Nanobody design against a Sphingomonadales DUF559 domain-containing protein

The target was a DUF559 domain-containing protein from Sphingomonadales, and its sequence here may cover only one domain.

Target sequence: MPRDLSKARELRDNLSLPEGLLWRLLKGSPDGVHFRSQHPIGDYVLDFYCAKAKVAFEIDGIAHDMGDRPERDAARDAWLKGLGIEVVRIPATDVLKSPEDVAESIVRYCKR

The binder was a nanobody (VHH) of 112 residues.

Starting sequence: EVQLVESGGGLVQAGGSLRLSCVASGIDIEDNYMAWYRQPPGNERDWVATIGGGKTEYADSVKGRFTVSRDNAKNTLYLQMNSLEPEDTATYYCWDYDSRIWGQGTLVTVSS

Folding the sequences together gives this model.
Amino acid sequence: MPRDLSKARELRDNLSLPEGLLWRLLKGSPDGVHFRSQHPIGDYVLDFYCAKAKVAFEIDGIAHDMGDRPERDAARDAWLKGLGIEVVRIPATDVLKSPEDVAESIVRYCKR
Amino acid sequence: EVQLVESGGGLVQAGGSLRLSCVASGIDIEDNYMAWYRQPPGNERDWVATIGGGKTEYADSVKGRFTVSRDNAKNTLYLQMNSLEPEDTATYYCWDYDSRIWGQGTLVTVSS
């Protein structure tokens, strides 16, 4: 049935390569911990969000926009903190090297 | 049973080129997230390149010199290695993120 293939292509098209790798491990609710990918909140979209723990996980690319990205990230993080949402940044290279280790750490963090 | 079999390694002079192949059986690799890793003698396995979701990413040390690609009809992943340096000497491994299977490795030795 092509339905599952179409959904997989849509998700891959919307995620960066390291985001796609990590989502494949998180979408199955490992250890009963539920995550949302590309979660809209306010004017922002969170890479991965665990609502129970109120933690967002943001995948930092190795090559980033040099413009105002650090200032924009700081404003977003402060706004999210005002809502009680913690932001944890994860280097994309960590995901590419071992997405399983990253997923395990994320799940463990959410269960603290 | 899923198997990945690497080949194409050998001895090559610095500045030379080599193409590695990874033939998959027991799975269809079309649209899978797959990677090349390498293990230099006496060192840990390092990430080299990843392909998936219509995208590729490379470690900084190989960017511009190495190209990952695949041929879905042959169920084969490739690593084209150009401008080889002695530091590229390692056993190269193919990795499938979905089945979490390593290949057996193929040795590349780059002489100065």
């Amino acid at each position: 049935m092509p339905r599952d293939l179409s959904k997989a292509r849509e998700l891959r098209d919307n995620l960066s390569l390291p985001e796609g790798l990590l989502w494949r491990l998180l979408k199955g609710s490992p250890d009963g911990v539920h995550f949302r990918s590309q979660h809209p909140i306010g004017d922002y979209v969170l890479d991965f969000y665990c609502a129970k723990a109120k933690v967002a996980f943001e995948i930092d690319g190795i090559a980033h926009d040099m413009g105002d990205r650090p200032e924009r990230d700081a404003a977003r993080d402060a706004w999210l903190k005002g809502l009680g949402i913690e932001v944890v940044r994860i280097p994309a290279t960590d995901v590419l090297k071992s997405p399983e280790d990253v997923a395990e750490s994320i799940v463990r963090y959410c269960k603290r | 049973e899923v198997q990945l079999v690497e080949s194409g390694g050998g001895l090559v002079q610095a500045g030379g080129s080599l193409r590695l192949s990874c033939v998959a059986s027991g799975i269809d690799i079309e649209d899978n997230y797959m990677a090349w890793y390498r293990q230099p003698p006496g060192n840990e396995r390092d990430w080299v390149a990843t392909i998936g979701g219509g995208k590729t990413e490379y470690a900084d040390s190989v960017k511009g010199r190495f190209t990952v690609s695949r041929d879905n009809a042959k169920n084969t992943l490739y690593l084209q290695m150009n401008s080889l340096e002695p530091e590229d000497t390692a056993t190269y491994y193919c990795w499938d993120y979905d089945s979490r299977i390593w290949g057996q490795g193929t040795l590349v030795t780059v002489s100065s």

The site was largely helical. Target Leu17, Leu21, Leu96 and Pro99 offered a hydrophobic surface, bordered by the charged Arg24, Lys97 and Glu100 and by a loop carrying Leu15 and Ser16. The nanobody met it with all three CDRs and with framework residues Tyr37 and Trp47.

All structures and binding effects described here were computed, and none was measured. Residues are numbered sequentially along each chain rather than by an antibody scheme. Each step made one replacement in the parent, meaning the best design up to that point.

Step 1. Y33D replaced binder Tyr33 in CDR1, which lay against target Leu17, Gly20, Leu21 and Arg24. The variant was predicted to bind less tightly than the parent and was set aside. It had no reliable pose, so its contacts were unknown. A glycine leaves a flat spot on a helix that suits an aromatic ring, and a short, charged aspartate probably could not cover this spot or the leucines beside it.

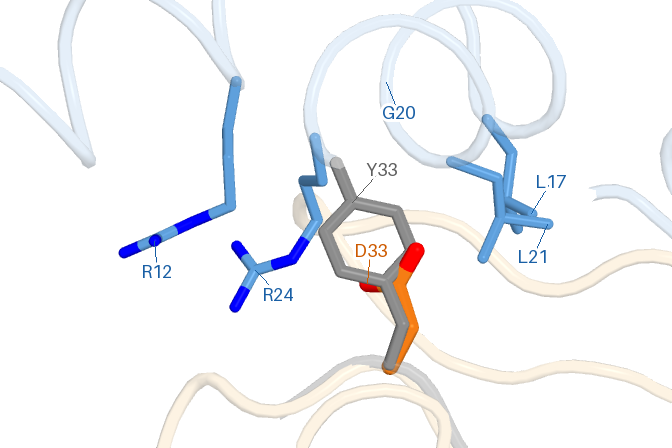
Y33D laid onto the parent's pose, with the old side chain in gray, the new one in orange and target residues, including Leu17, Gly20, Leu21 and Arg24, in blue. Dashes in these pictures mark polar contacts in a single prediction; only those that persist from model to model count as bonds in the text.

Step 2. R100V replaced binder Arg100 in CDR3, which rested on target Glu100 and formed a salt bridge with it. Taken on its own, the replacement was predicted to disfavor binding, and it was dropped. The complex could not be modelled with confidence. Valine has neither a charge nor a side-chain hydrogen-bond donor, so it likely left the glutamate without a partner.

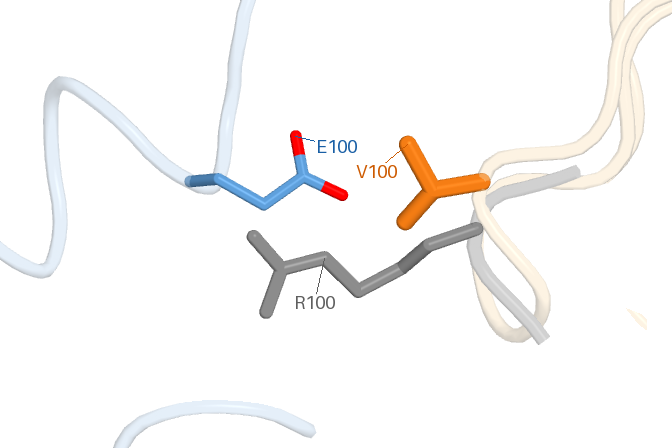
R100V in the binder, shown with target Glu100.

Step 3. R100H put histidine in place of the same arginine, the salt-bridge partner of target Glu100. With this replacement, the target was expected to find the binder an essentially unchanged partner, and the parent stayed. His100 lay against the glutamate and hydrogen-bonded to it, while binder Glu57 gained a contact with target Ile62. A hydrogen bond could apparently stand in for the salt bridge.

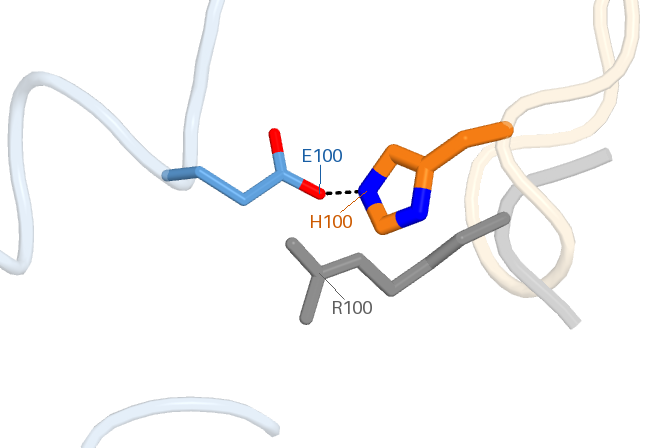
R100H in the binder, shown with target Glu100.

Step 4. I51L changed binder Ile51 in CDR2, which only grazed target Leu17. The variant was predicted to bind about as tightly as the parent and was not carried forward. Leu51 made the same marginal contact. Exchanging hydrophobic side chains of equal size probably altered little that the target could reach.

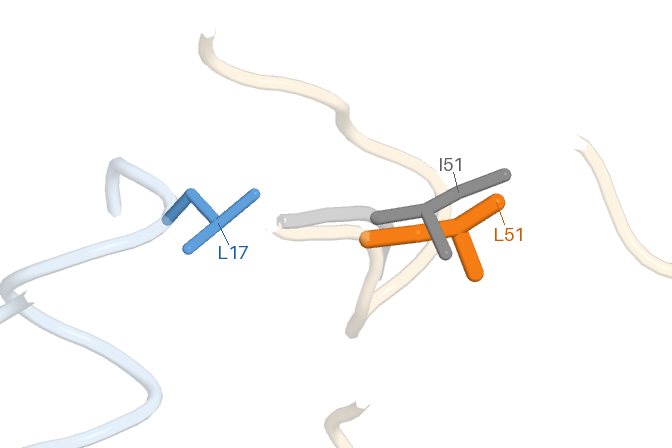
I51L, shown with target Leu17.

Step 5. Y33N placed asparagine where the binder's tyrosine covered target Leu17, Gly20, Leu21 and Arg24. By itself, it appeared in the prediction to disfavor binding, so Tyr33 stayed. No dependable pose emerged. Asparagine resembles aspartate but is neutral, which suggested that charge alone did not explain step 1 and that the missing ring mattered.

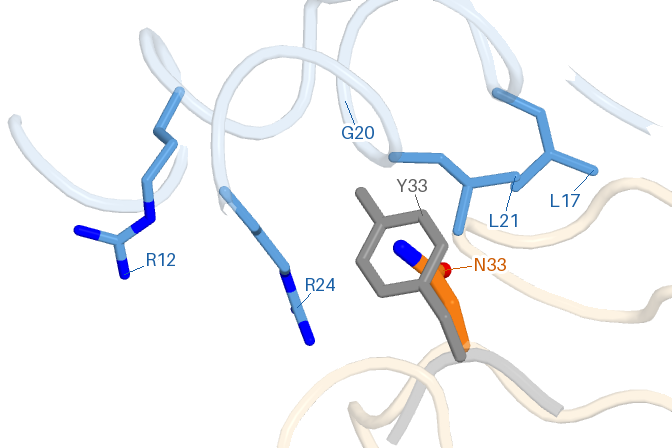
Y33N, shown with target Arg12, Leu17, Gly20, Leu21 and Arg24.

Step 6. Y33V put valine in place of the binder ring that lay across the target helix around Gly20. The target was expected to find this binder a looser partner, and the replacement was discarded. Its placement on the target was uncertain. Valine is hydrophobic, but was probably too short to span the surface from target Leu17 to Arg24.

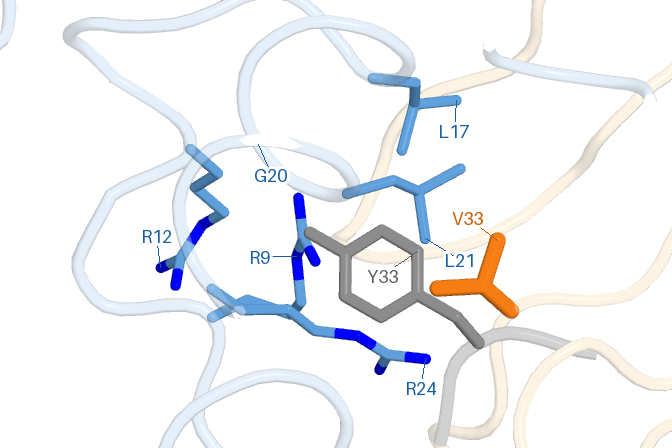
Y33V, shown with target residues including Leu17, Gly20, Leu21 and Arg24.

Step 7. G52Q added a side chain at binder Gly52 in CDR2, which had only a faint contact with target Leu17. The variant was predicted to bind less tightly than the parent and was not kept. It gave no trustworthy pose. There may have been little room beside Leu17, or the loop may have needed backbone angles that glycine adopts most easily.

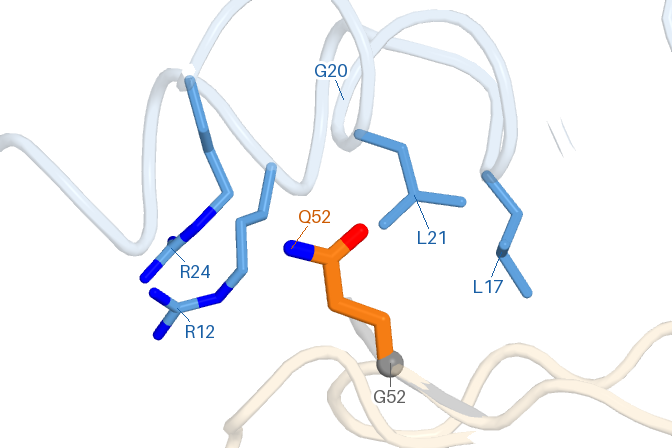
G52Q laid onto the parent's pose, with target Arg12, Leu17, Gly20, Leu21 and Arg24.

Step 8. S99D changed binder Ser99 in CDR3, which had no consistent contact with the target. In isolation, it was computed to be roughly neutral for binding, and the parent was retained. Asp99 also stayed clear of the target. Elsewhere, binder Glu57 came to rest on target Leu96, while binder Tyr37 lost its hydrogen bond to that residue's backbone and binder Thr50 lost its contact with it. Binder Arg100 also stopped packing against target Glu100. These shifts seemed to be minor or to offset one another.

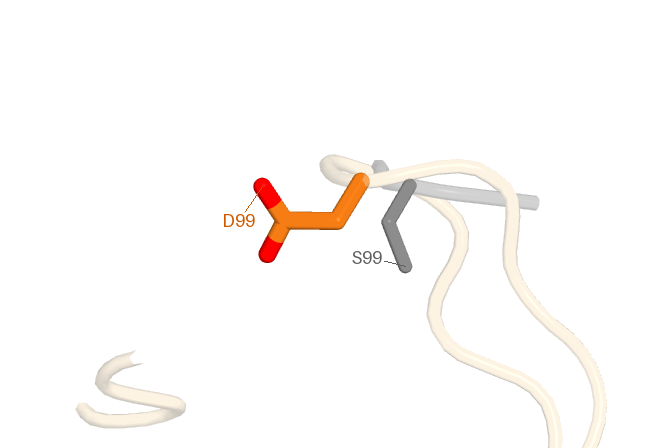
S99D, with no target residue near enough to be drawn.

Step 9. Y33Q substituted glutamine for the binder tyrosine that rested on target Leu17, Gly20, Leu21 and Arg24. The target was predicted to find the resulting binder a looser partner, and the parent stood. The pose was unresolved. Glutamine reaches farther than asparagine, but its flexible chain and polar tip were probably a poor match for this mostly nonpolar patch.

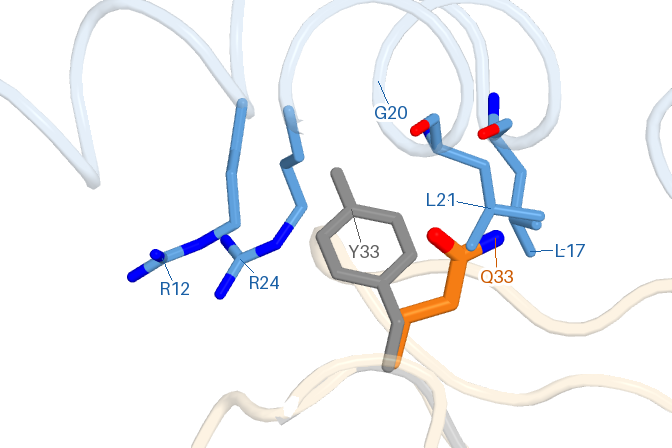
Y33Q laid onto the parent's pose, with target Arg12, Leu17, Gly20, Leu21 and Arg24.

Step 10. K55R changed binder Lys55 in CDR2, which hydrogen-bonded to the backbone of target Leu15 and lay along Ser16 and Leu17. The variant was predicted to bind less tightly than the parent, so lysine stayed. No convincing pose was obtained. Since arginine keeps the positive charge, shape was the likelier cause: its broad guanidinium group may not have fitted the target loop as lysine's compact amine did.

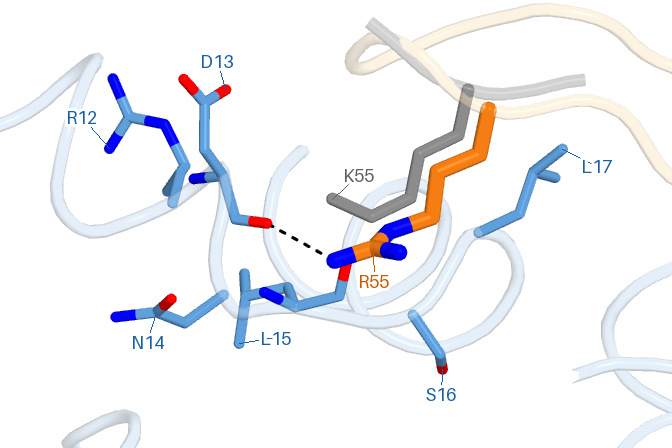
K55R, shown with the target stretch from Arg12 to Leu17.

Step 11. Y33M put methionine at the binder position covering target Leu17, Gly20, Leu21 and Arg24. Considered alone, it was predicted to disfavor binding and was left behind. Its contacts could not be established reliably. Methionine is both long and hydrophobic, so together with the other replacements here it pointed to a need for tyrosine's broad, rigid ring. No other aromatic residue was tried, which left the role of the hydroxyl open.

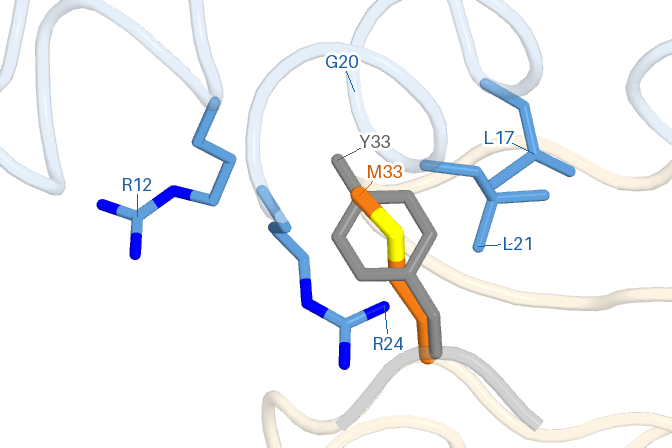
Y33M, shown with target Arg12, Leu17, Gly20, Leu21 and Arg24.

Step 12. D98S replaced binder Asp98 in CDR3, which formed a salt bridge with target Arg24. The target was expected to find this binder much the same partner as before, and Asp98 was kept. Ser98 hardly reached the arginine, and binder Tyr37 no longer packed against target Lys97. The salt bridge apparently added little in this parent, as is common for ion pairs that compete with water.

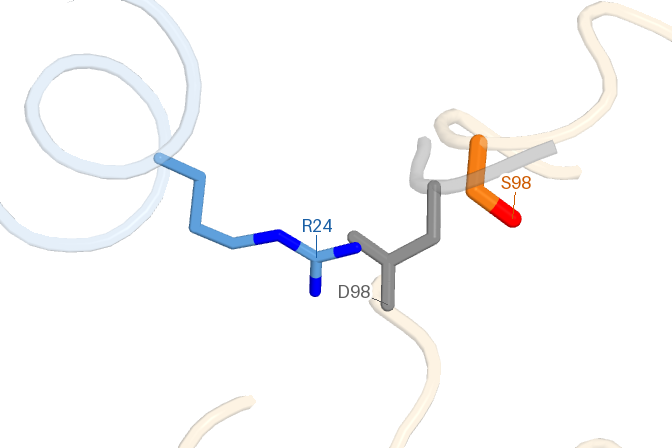
D98S, shown with target Arg24.

Step 13. G52Y placed an aromatic ring at the binder glycine that just brushed target Leu17. The variant was predicted to bind less tightly than the parent and was set aside. The model could not place it securely. Tyrosine can pack well on leucine, but here it presumably met the same limit of space or loop geometry as glutamine.

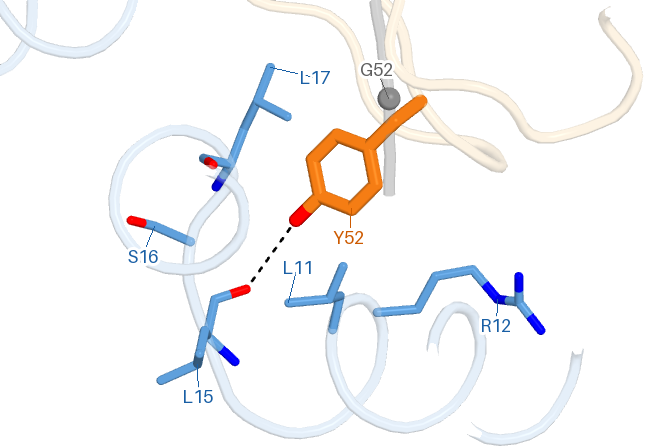
G52Y, shown with target Leu11, Arg12, Leu15, Ser16 and Leu17.

Step 14. G52E introduced a negative charge at that same binder glycine, on the edge of target Leu17. On its own, it was computed to disfavor binding, and Gly52 stayed. The pose was again unreliable. Neutral polar, aromatic and acidic side chains had fared alike, which implicated their bulk or the loss of glycine's flexibility more than any particular chemistry.

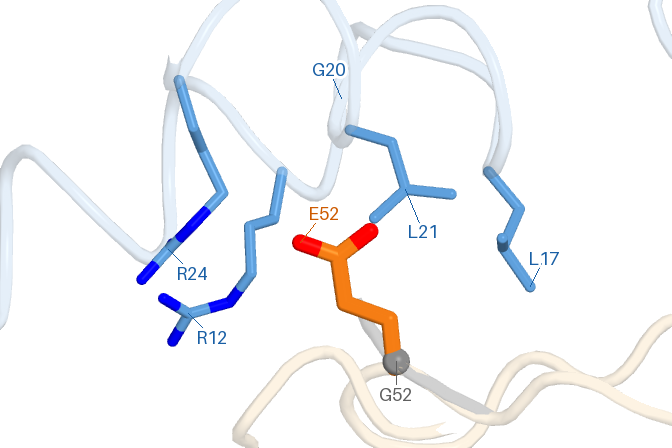
G52E laid onto the parent's pose, with target Arg12, Leu17, Gly20, Leu21 and Arg24.

Step 15. M34I changed binder Met34 in CDR1, which followed Tyr33 but had no lasting contact with the target. The target was predicted to find this binder a tighter partner, and the variant became the parent. Ile34 made no steady contact either, so the interface did not explain the gain. This position usually points into a nanobody's core, where a stiffer, branched side chain might have steadied the loop carrying Tyr33.

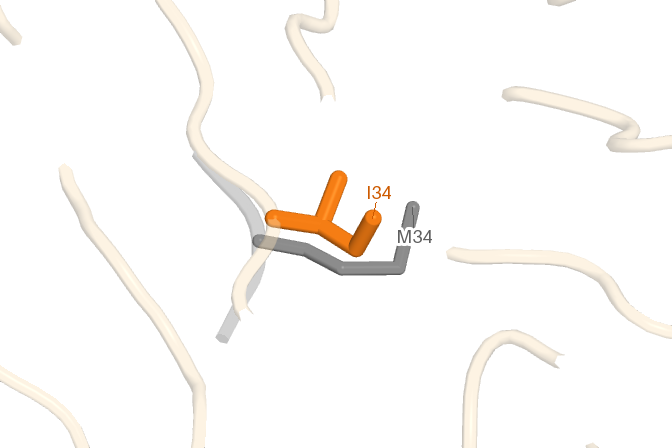
M34I, with no target residue close enough to be drawn.

Step 16. Y97L replaced binder Tyr97 in CDR3, which lay against target Leu21 and Pro99 and hydrogen-bonded to the backbone of Leu96. The variant was predicted to bind far more tightly than the parent and took its place, carrying M34I with it. The pose shifted, and Leu97 settled against target Leu21, Arg24 and Leu25. Binder Trp95 now packed on target Pro99 and Glu100, and binder Asp31 gained a backbone hydrogen bond with target Arg24. Binder Tyr37 lost its hydrogen bond to the backbone of target Lys97. The smaller leucine probably fitted the helix better and let the tryptophan move in, outweighing the lost hydrogen bonds.

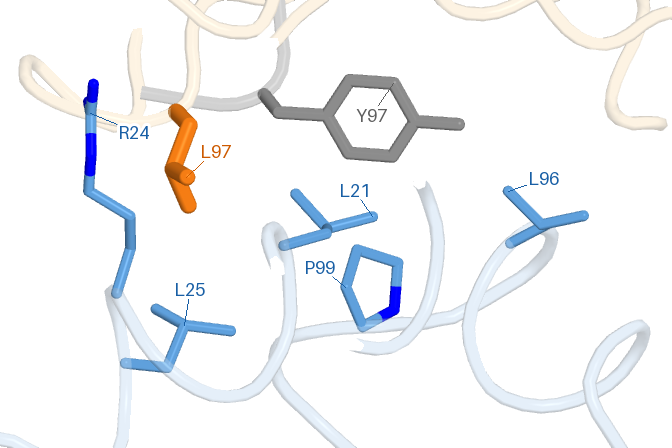
Y97L in the binder, shown with target Leu21, Arg24, Leu25, Leu96 and Pro99.

Step 17. G54N changed binder Gly54 in CDR2, which had no persistent contact with the target. Taken on its own, it was predicted to favor binding, and it joined M34I and Y97L in the new parent. Asn54 had no steady contact itself. However, binder Lys55 gained a hydrogen bond to the backbone of target Asp13, binder Thr50 reached target Leu21, and the backbone hydrogen bond from binder Tyr37 moved from target Leu96 to Lys97. Asparagine suits tight turns and may have shaped CDR2 so that its neighbors sat better.

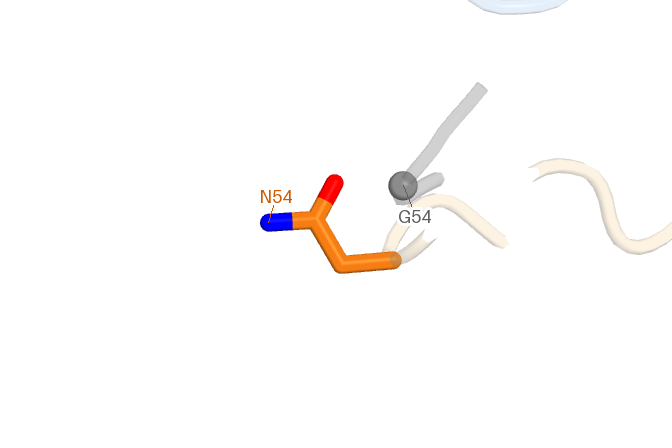
G54N, with the earlier binder laid onto the new pose and no target residue near enough to be drawn.

Step 18. L97Y restored tyrosine in place of binder Leu97, which rested on target Leu21, Arg24 and Leu25. The target was expected to find this binder a far looser partner, and leucine was retained. Tyr97 resumed its contacts with target Leu21 and Pro99 and its hydrogen bond to the Leu96 backbone. Binder Thr50 moved from target Leu21 to Leu96, and binder Trp95 lost its packing on target Pro99 and Glu100. This supported the inference that the tyrosine kept the tryptophan from that surface.

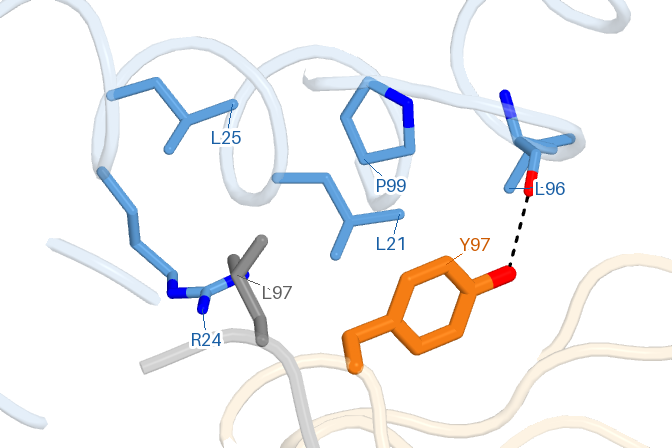
L97Y in the binder, shown with target Leu21, Arg24, Leu25, Leu96 and Pro99.

The best design was the step 17 variant, carrying M34I, G54N and Y97L. It was predicted to bind far more tightly than the starting nanobody, and its interface was modelled with confidence.

Final sequence: EVQLVESGGGLVQAGGSLRLSCVASGIDIEDNYIAWYRQPPGNERDWVATIGGNKTEYADSVKGRFTVSRDNAKNTLYLQMNSLEPEDTATYYCWDLDSRIWGQGTLVTVSS

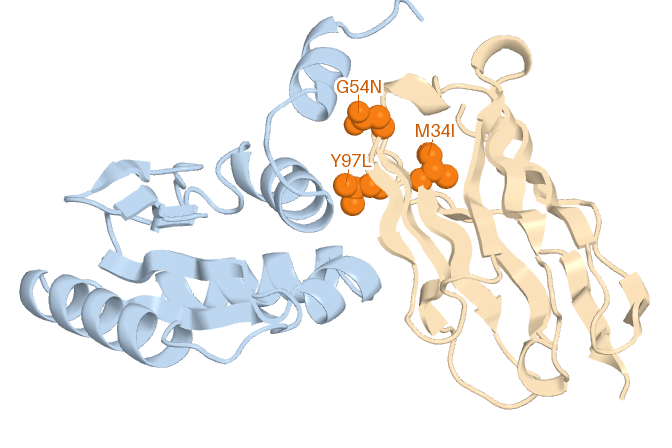
The whole final complex, with the target in pale blue, the binder in pale orange and the side chains that differ from the start as orange spheres.

The predictions favored a binder that covered the target's hydrophobic surface with closely fitting side chains. Binder Tyr33 laid its ring over target Leu17, Gly20, Leu21 and Arg24, and in the final design also reached Leu11. Binder position 97 was best filled by leucine, which sat against target Leu21 and Leu25 while binder Trp95 covered target Pro99 and Glu100. Binder Tyr37, Trp47, Thr50 and Glu57 completed the contact around target Leu17, Leu21, Leu96 and Lys97, though neither they nor Trp95 were varied.

At the rim, the predictions favored lysine at binder position 55 for the backbone of target Asp13 and Leu15, and a hydrogen-bond donor, arginine or histidine, opposite target Glu100. The final model also paired binder Glu30 and Asp31 with target Arg3, and binder Asp98 with target Lys7 and Arg24. The first two were never varied, and Asp98 had been dispensable in the starting design. Away from direct contact, binder Ile34 and Asn54 were preferred, possibly for their effect on loop shape. The binder changes to avoid, by these predictions, were a non-aromatic residue at 33, a sizeable side chain in place of Gly52, arginine at 55, valine at 100 and, with a large penalty, tyrosine at 97.